The target is the S1 motif domain of exoribonuclease 2, an RNA-degrading enzyme, from Xenorhabdus bovienii. The binder is an antibody Fv.

Target sequence: DKTFSAEIVDITRGGLRIRLVDNGAIAFVPGSFLHAVRDELQCSQETGSVLIKGEAVHRLNDIINVRIEEVRMETRNIVARPV

Starting Fv: VH: QVQLTESGPGLVAPSQSLSITCTVSGFELTKYILHWVRQPPGKGLEWLVVITEKGEAAYNSALKSRLSISKDNSKSQVFLKMNSLQTDDTAMYYCARDIPFEYWGQGTTLTVSS VL: DIELTQSPATLSVTPGDSVSLSCRASQSVDMELHWYQQKSHESPRLLIKYVFFLASGIPSRFSGSGSGTDFTLSINSVETEDFGMYFCQQTFQQPDTFGGGTKLEIK

Co-folded model of the target and the binder:
């Protein structure tokens, strides 16, 4: 429920890697959290952009707001959702 | 508390159409996505369709020509319609919420038989 | 469609044994691989989401690992309530698909 600012540091076919501004932690945003109709979603590493229905909605180095969905401290894995 | 309940006709003849309903409580359909998933007796799970909070849908392409999904937010109901039923459509039909599917209904059985 | 192949089809074990169940995807599904348990005549129950994360209320004897195309569900010290079917699911590409399942049964 708390919102964090994060920088998009990588875009892959699977979604986003983000860095939380406040503490530098790395989190993953799955493509399914970007758009539930997956055929309309394109995450392009080559262009550094996320397209939904052909329109760019995120670009590499954008600052976005997220909520933390899952944390596993033992493995340092974090999953986040854009808000 | 989150609850999903499926209901449908139970037994349907081949070539007919059906409608099954997922009635939800404990959350608003305007805020969550829902799926339909089926499971033939003794077999695995097959995803059918998702409907988004905004009412957009994505269908399993193998079944897309026979499926239609809609919802009525004010009644807290999601509807699945299937046309041209065949005996191999016999299955338990579930509605489920979220990605991945955190909440499931108890399912409703559909038997397609002469 | 992305095919998920689960092995073995059946695992027969004694309570207290530790086991690993395999799920292999026909192409990379990144982290969008999830695990469900299903007991006879019940709805599926989410166990693990995004390869690693226990769903709410799931005991810590369950864990997940893997990446890309090869994924493992591990149960440390199987308990009697753990017997049943286990399915993996990918949500990377629609249609969402499930593996054919592994049956965990008492030896």
């Amino acid at each position: 429920d708390k919102t964090f600012s994060a920088e998009i540091v990588d875009i892959t076919r699977g979604g986003l890697r983000i860095r939380l501004v406040d503490n530098g932690a790395i989190a993953f945003v799955p493509g399914s959290f970007l758009h539930a109709v997956r055929d309309e979603l394109q995450c392009s590493q080559e262009t550094g952009s996320v397209l939904i229905k052909g329109e760019a909605v995120h670009r590499l180095n954008d600052i976005i707001n997220v909520r933390i969905e899952e944390v596993r401290m033992e493995t340092r894995n974090i999953v986040a959702r854009p808000v | 508390q989150v609850q999903l309940t499926e209901s449908g006709p139970g037994l349907v003849a081949p070539s007919q159409s059906l409608s099954i309903t997922c009635t939800v409580s404990g959350f608003e359909l305007t805020k969550y996505i829902l799926h339909w998933v089926r499971q033939p007796p003794g077999k695995g799970l097959e995803w059918l369709v998702v409907i988004t909070e905004k009412g957009e849908a994505a269908y399993n392409s193998a079944l897309k020509s026979r499926l239609s999904i809609s919802k009525d937010n004010s009644k807290s109901q999601v509807f699945l319609k299937m046309n041209s039923l065949q005996t191999d459509d016999t299955a338990m039909y579930y509605c489920a919420r979220d990605i991945p599917f955190e909440y499931w209904g108890q399912g409703t059985t559909l038997t397609v038989s002469s | 469609d992305i095919e998920l192949t689960q092995s073995p089809a059946t695992l027969s074990v004694t309570p207290g044994d530790s086991v690993s169940l395999s799920c292999r995807a026909s192409q990379s599904v990144d982290m969008e691989l999830h695990w469900y348990q299903q007991k006879s005549h019940e709805s599926p129950r989410l166990l693990i989401k995004y390869v690693f994360f226990l769903a709410s209320g799931i005991p810590s004897r369950f864990s997940g690992s893997g990446s890309g195309t090869d994924f493992t569900l591990s149960i440390n010290s199987v308990e009697t309530e753990d017997f049943g079917m286990y399915f993996c699911q990918q949500t990377f590409q629609q249609p969402d698909t499930f593996g054919g399942g592994t049956k965990l049964e008492i030896k």

The site includes a stretch of the target from F28 to E40, strand and loop residues from E70 to R81, and loop residues R13, G14 and K53. Numbering is sequential along each chain; antibody residues are marked VH or VL, and unmarked residues belong to the target. Every structure and change in binding here comes from a computational model, and none is an experimental observation. Each round mutates the incumbent, the best design so far.

## Round 1: VL F52E/Q93D/Q94N

Predicted affinity after VL F52E/Q93D/Q94N stands above that of the starting design. In CDR-L2, VL F52 only rests against N77, whereas glutamate adds a salt bridge to R72 and hydrogen bonds to T75 and N77, suiting this polar patch. In CDR-L3, VL D93 trades faint contact with R13 and R38 for proximity to the like-charged D39. VL N94 keeps the hydrogen bond to the R38 backbone but loses that to A36, and VL E32 loses its R38 salt bridge. The glutamate is a plausible contributor, though nothing is isolated here. All three mutations carry forward.

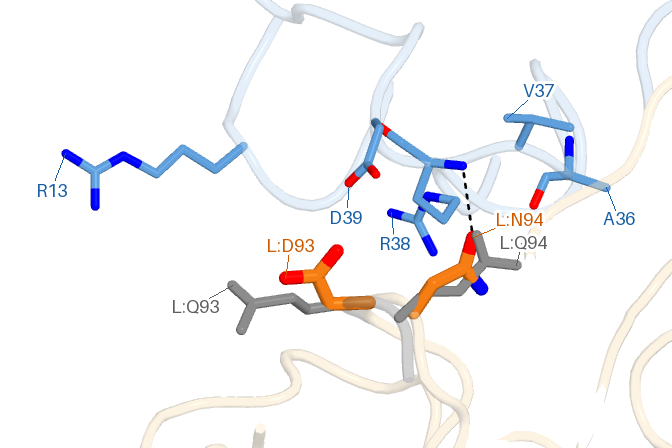
VL Q93D and Q94N with target R13 and A36 to D39, showing old side chains in gray, new ones in orange and target residues in blue. In every panel, a dashed line is a polar contact in that particular model; the discussion ignores those that don't recur across predictions.

## Round 2: VL D30L/E32G/Y50G

The predicted verdict on VL D30L/E32G/Y50G is a severely impaired binder. In the incumbent's CDR-L1, VL D30 only grazes G14 and F28, but VL E32 lies against P30 and hydrogen bonds to G31 and S32. VL Y50, in CDR-L2, covers P30, F33 and V79. Glycines presumably hollow out this region, but the variant cannot be placed reliably, so its contacts are unknown. The incumbent stays.

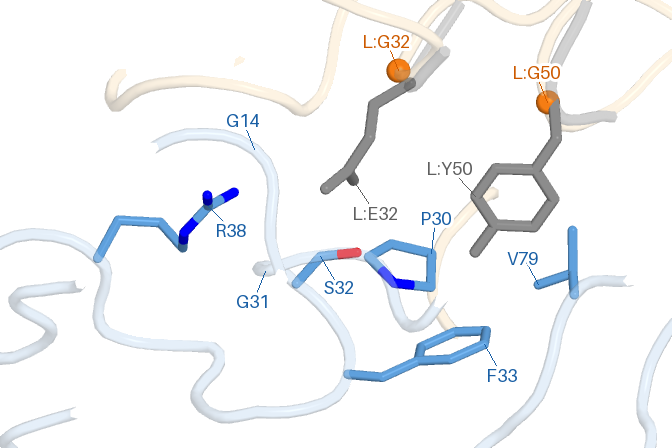
VL E32G and Y50G laid onto the earlier design's pose, with target G14, P30 to F33, R38 and V79.

## Round 3: VL F53G

VL F53G appears, in the model, to impair binding badly. This CDR-L2 ring lies across E70, V71, R72, N77 and V79, while glycine merely brushes E70 and R72. Framework residue VL K49 also shifts its salt bridge from E70 to E69. The ring likely anchors the binder on these strands, so it stays.

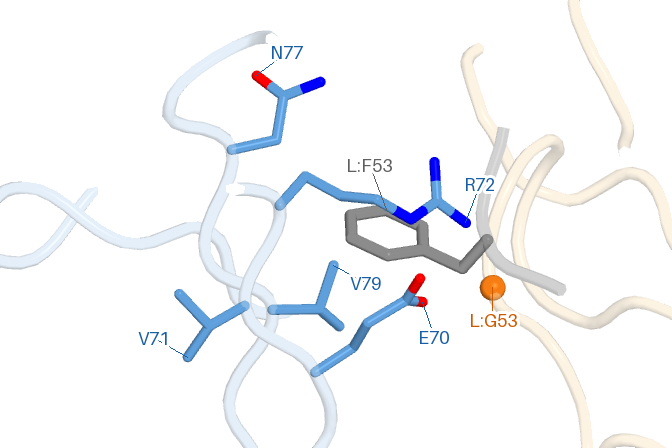
VL F53G with target E70, V71, R72, N77 and V79.

## Round 4: VH A57K

I'd call VH A57K neutral for predicted binding. Alanine and lysine alike only skim V37 from CDR-H2, and the new charge finds no partner. The VL E32 salt bridge to R38 returns without evident benefit. The mutation is not kept.

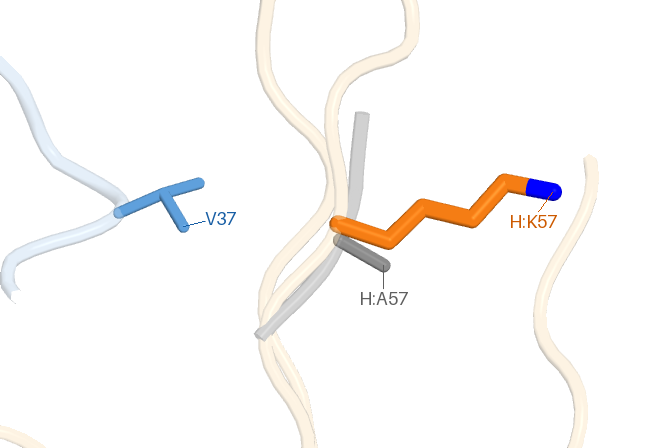
VH A57K beside target V37.

## Round 5: VL M31L/D93S/N94S

VL M31L/D93S/N94S gives a large predicted affinity loss. In CDR-L1, leucine retains the methionine's contact with F28 but not V79, which VL Y50 also loses. VL S93 removes the like charge near D39, but VL S94 gives up both packing and hydrogen bonding at R38. That lost grip may matter, although the blame cannot be divided. The incumbent holds.

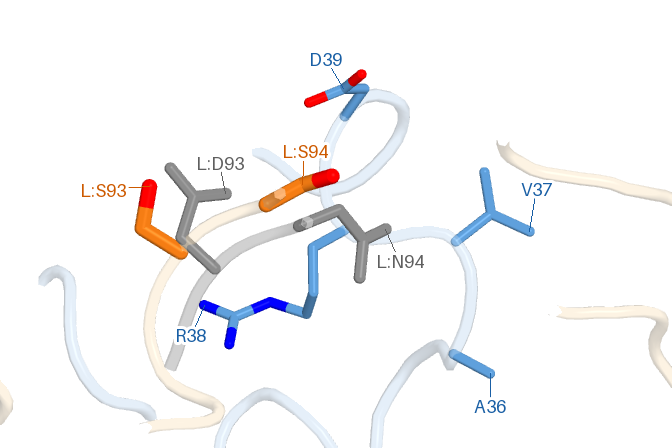
VL D93S and N94S with target A36 to D39.

## Round 6: VL N94I

Once VL N94I is introduced, the modelled interaction weakens. Isoleucine still rests on R38, but its hydrocarbon side chain cannot hydrogen bond to the backbone. VL Y50 also slips off V79. Packing alone seems insufficient at this position, and asparagine remains.

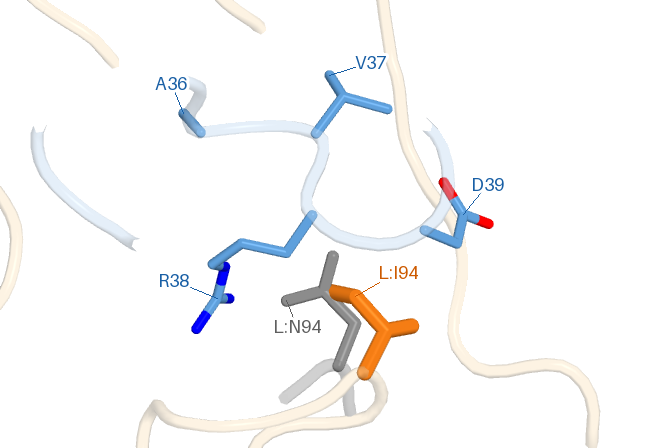
VL N94I with target A36 to D39.

## Round 7: VL N94H

Computed affinity after VL N94H stands level with the incumbent's. Histidine preserves the R38 contacts, adds a hydrogen bond to the A36 backbone and touches V37. This supports a need for a hydrogen-bonding side chain, though the extra contacts bring no clear gain. The incumbent is unchanged.

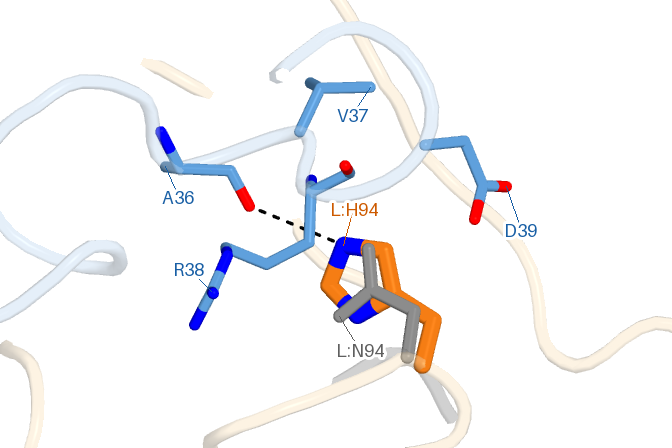
VL N94H with target A36 to D39.

## Round 8: VH K54E with VL M31I/N94D

For VH K54E with VL M31I/N94D, the predicted verdict is an equivalent binder. VH position 54, in CDR-H2, has no lasting target contact with either charge. VL D94 hydrogen bonds to the R38 and D39 backbones, perhaps offset by repulsion from the D39 side chain. VL I31 keeps F28, while it and VL Y50 both lose V79. Those same losses occur in round 5, so they probably don't explain that drop alone. Nothing carries forward.

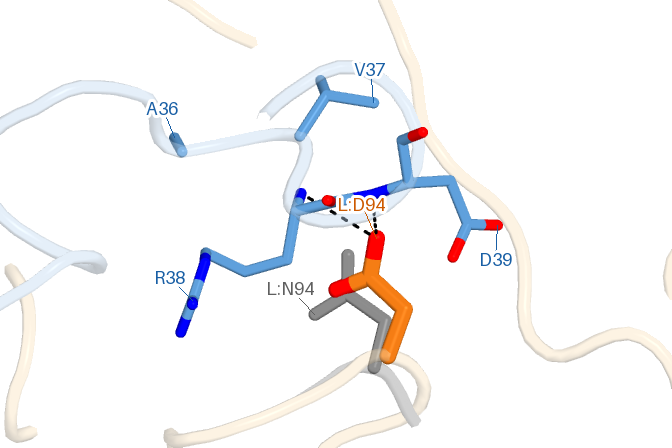
VL N94D with target A36 to D39.

## Round 9: VL E52L

VL E52L looks set to impair binding in the model. Leucine touches N77 but forfeits the R72 salt bridge and the hydrogen bonds to T75 and N77; VL Y50 again loses V79. This single mutation suggests that the site rewards glutamate's charge and hydrogen bonding, and VL E52 stays.

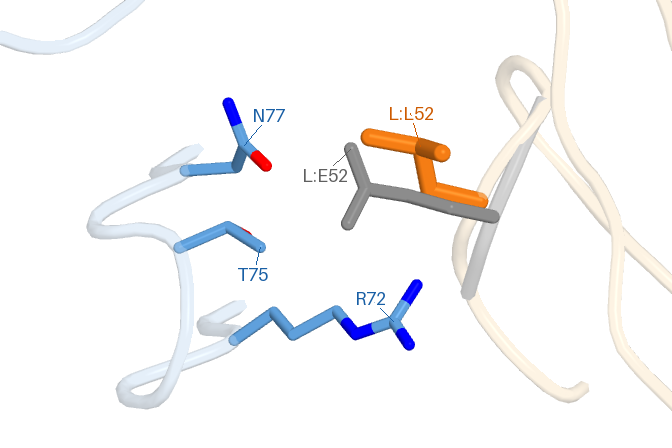
VL E52L with target R72, T75 and N77.

## Round 10: VL D96F

I'd call VL D96F a predicted winner. The CDR-L3 aspartate has no stable target contact, and phenylalanine only grazes A36 and R38, which hardly explains the gain. The effect may be indirect: VL N94 gains a hydrogen bond to the A36 backbone, VL D93 no longer crowds D39, and VH E56 settles against K53. This becomes the incumbent.

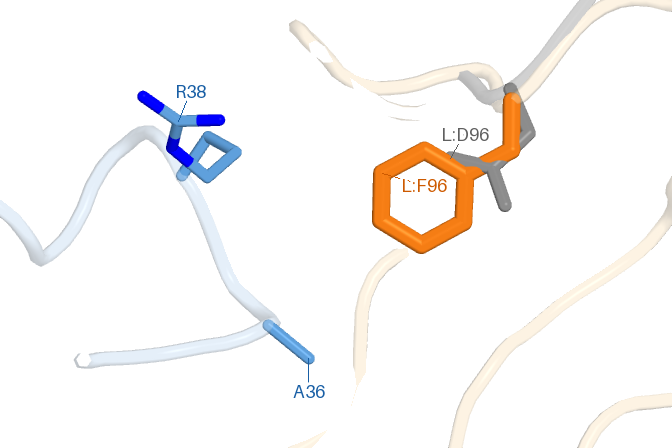
VL D96F with target A36 and R38.

## Round 11: VH A57P

VH A57P brings a predicted affinity loss. Proline skims V37 just as alanine does, and VL T91 even gains a backbone hydrogen bond to R38, so the contacts don't account for it. Since lysine is tolerated here, proline's constrained backbone may be the problem. Alanine stays.

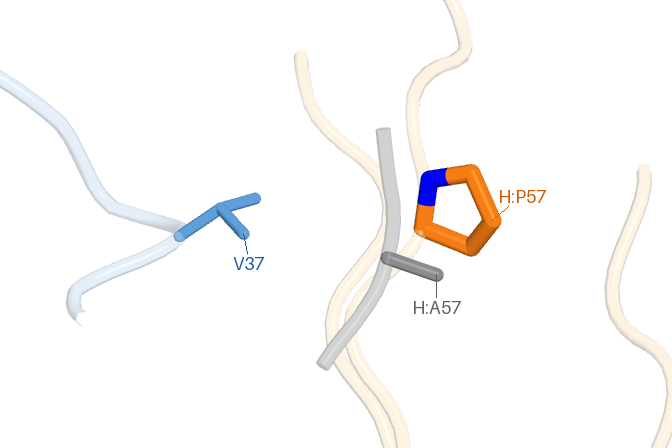
VH A57P beside target V37.

## Round 12: VH I99R with VL Y50V/F92D

With VH I99R and VL Y50V/F92D in place, the modelled interaction weakens sharply. In CDR-H3, an isoleucine resting on S32 becomes an arginine near the like-charged R81. VL V50 reaches P30 and V79 but not F33. In CDR-L3, VL D92 keeps its backbone hydrogen bond to R38 and adds a salt bridge, but loses the ring's contact with G14. Repulsion and lost packing plausibly outweigh that bridge. All three are dropped.

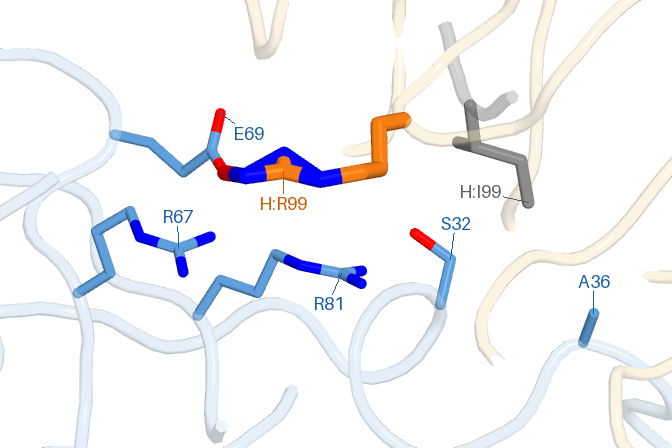
VH I99R with target S32, A36, R67, E69 and R81.

## Round 13: VH E56D with VL E52D/F92L

Predicted affinity after VH E56D with VL E52D/F92L falls below the incumbent's. In CDR-H2, VH D56 keeps the K53 salt bridge and remains near E40. VL D52 still pairs with R72 but loses the hydrogen bonds to T75 and N77, probably because it is shorter. VL L92 keeps the backbone bond to R38 but leaves G14. Either VL mutation could be responsible, and the incumbent stands.

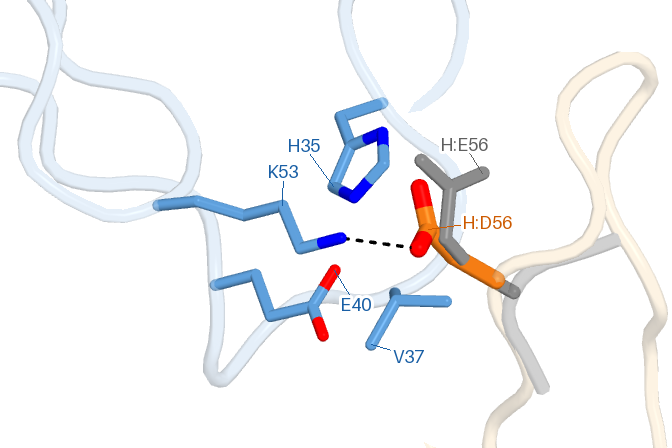
VH E56D with target H35, V37, E40 and K53.

## Round 14: VH A58L

The computed verdict on VH A58L is an impaired binder. This CDR-H2 alanine sits against V37, and leucine extends to R38 and D39. Despite some new contacts elsewhere, VL E32 comes off P30, VL N94 loses its bond to A36, and VH E56 loses its packing with K53. The added bulk may nudge the interface out of position, so alanine is retained.

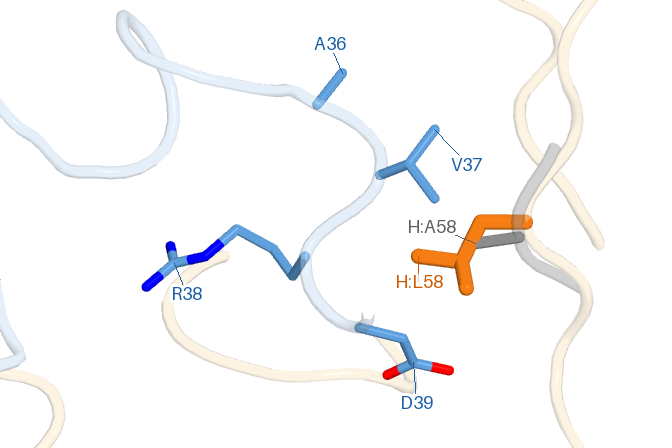
VH A58L with target A36 to D39.

## Round 15: VL Y50F

VL Y50F appears to improve predicted binding. Phenylalanine keeps the tyrosine's contacts with P30 and F33 and adds V79, which tyrosine reaches only in some designs. Removing the hydroxyl likely suits this hydrophobic patch, and the mutation is kept.

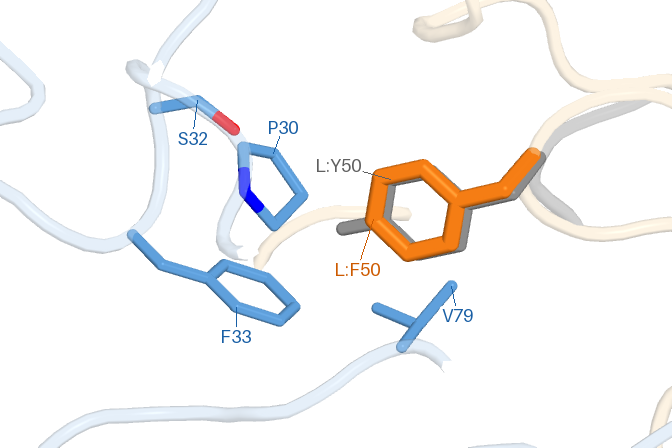
VL Y50F with target P30, S32, F33 and V79.

The best design overall carries VL Y50F/F52E/Q93D/Q94N/D96F with VH unchanged. It is predicted to bind far better than the start, and its interface is modelled with confidence.

Final Fv: VH: QVQLTESGPGLVAPSQSLSITCTVSGFELTKYILHWVRQPPGKGLEWLVVITEKGEAAYNSALKSRLSISKDNSKSQVFLKMNSLQTDDTAMYYCARDIPFEYWGQGTTLTVSS VL: DIELTQSPATLSVTPGDSVSLSCRASQSVDMELHWYQQKSHESPRLLIKFVEFLASGIPSRFSGSGSGTDFTLSINSVETEDFGMYFCQQTFDNPFTFGGGTKLEIK

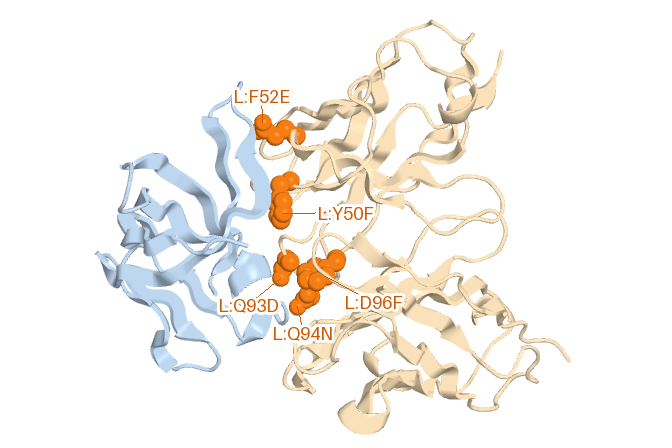
The whole final complex, with the target in pale blue, the binder in pale orange and side chains that differ from the start as orange spheres.

For this target, the predictions favor an interface carried largely by CDR-L2: phenylalanine at VL 50 over P30, F33 and V79, an aromatic ring at VL 53 across the strands, and glutamate at VL 52 reaching R72, T75 and N77. VL 94 needs a side chain that hydrogen bonds to the R38 backbone, with asparagine and histidine performing alike. Phenylalanine beats aspartate at VL 96, for less certain reasons.

The predicted interface also includes VL E32 at G31 and S32, VL F92 at R13 and G14, VL K49 paired with E70, VH E56 paired with K53, and VH I99 on S32, though none is tested alone. The predictions argue against removing the CDR-L2 rings, aliphatic replacements at VL 52 or 94, proline at VH 57, extra bulk at VH 58 and, more tentatively, positive charge near R81.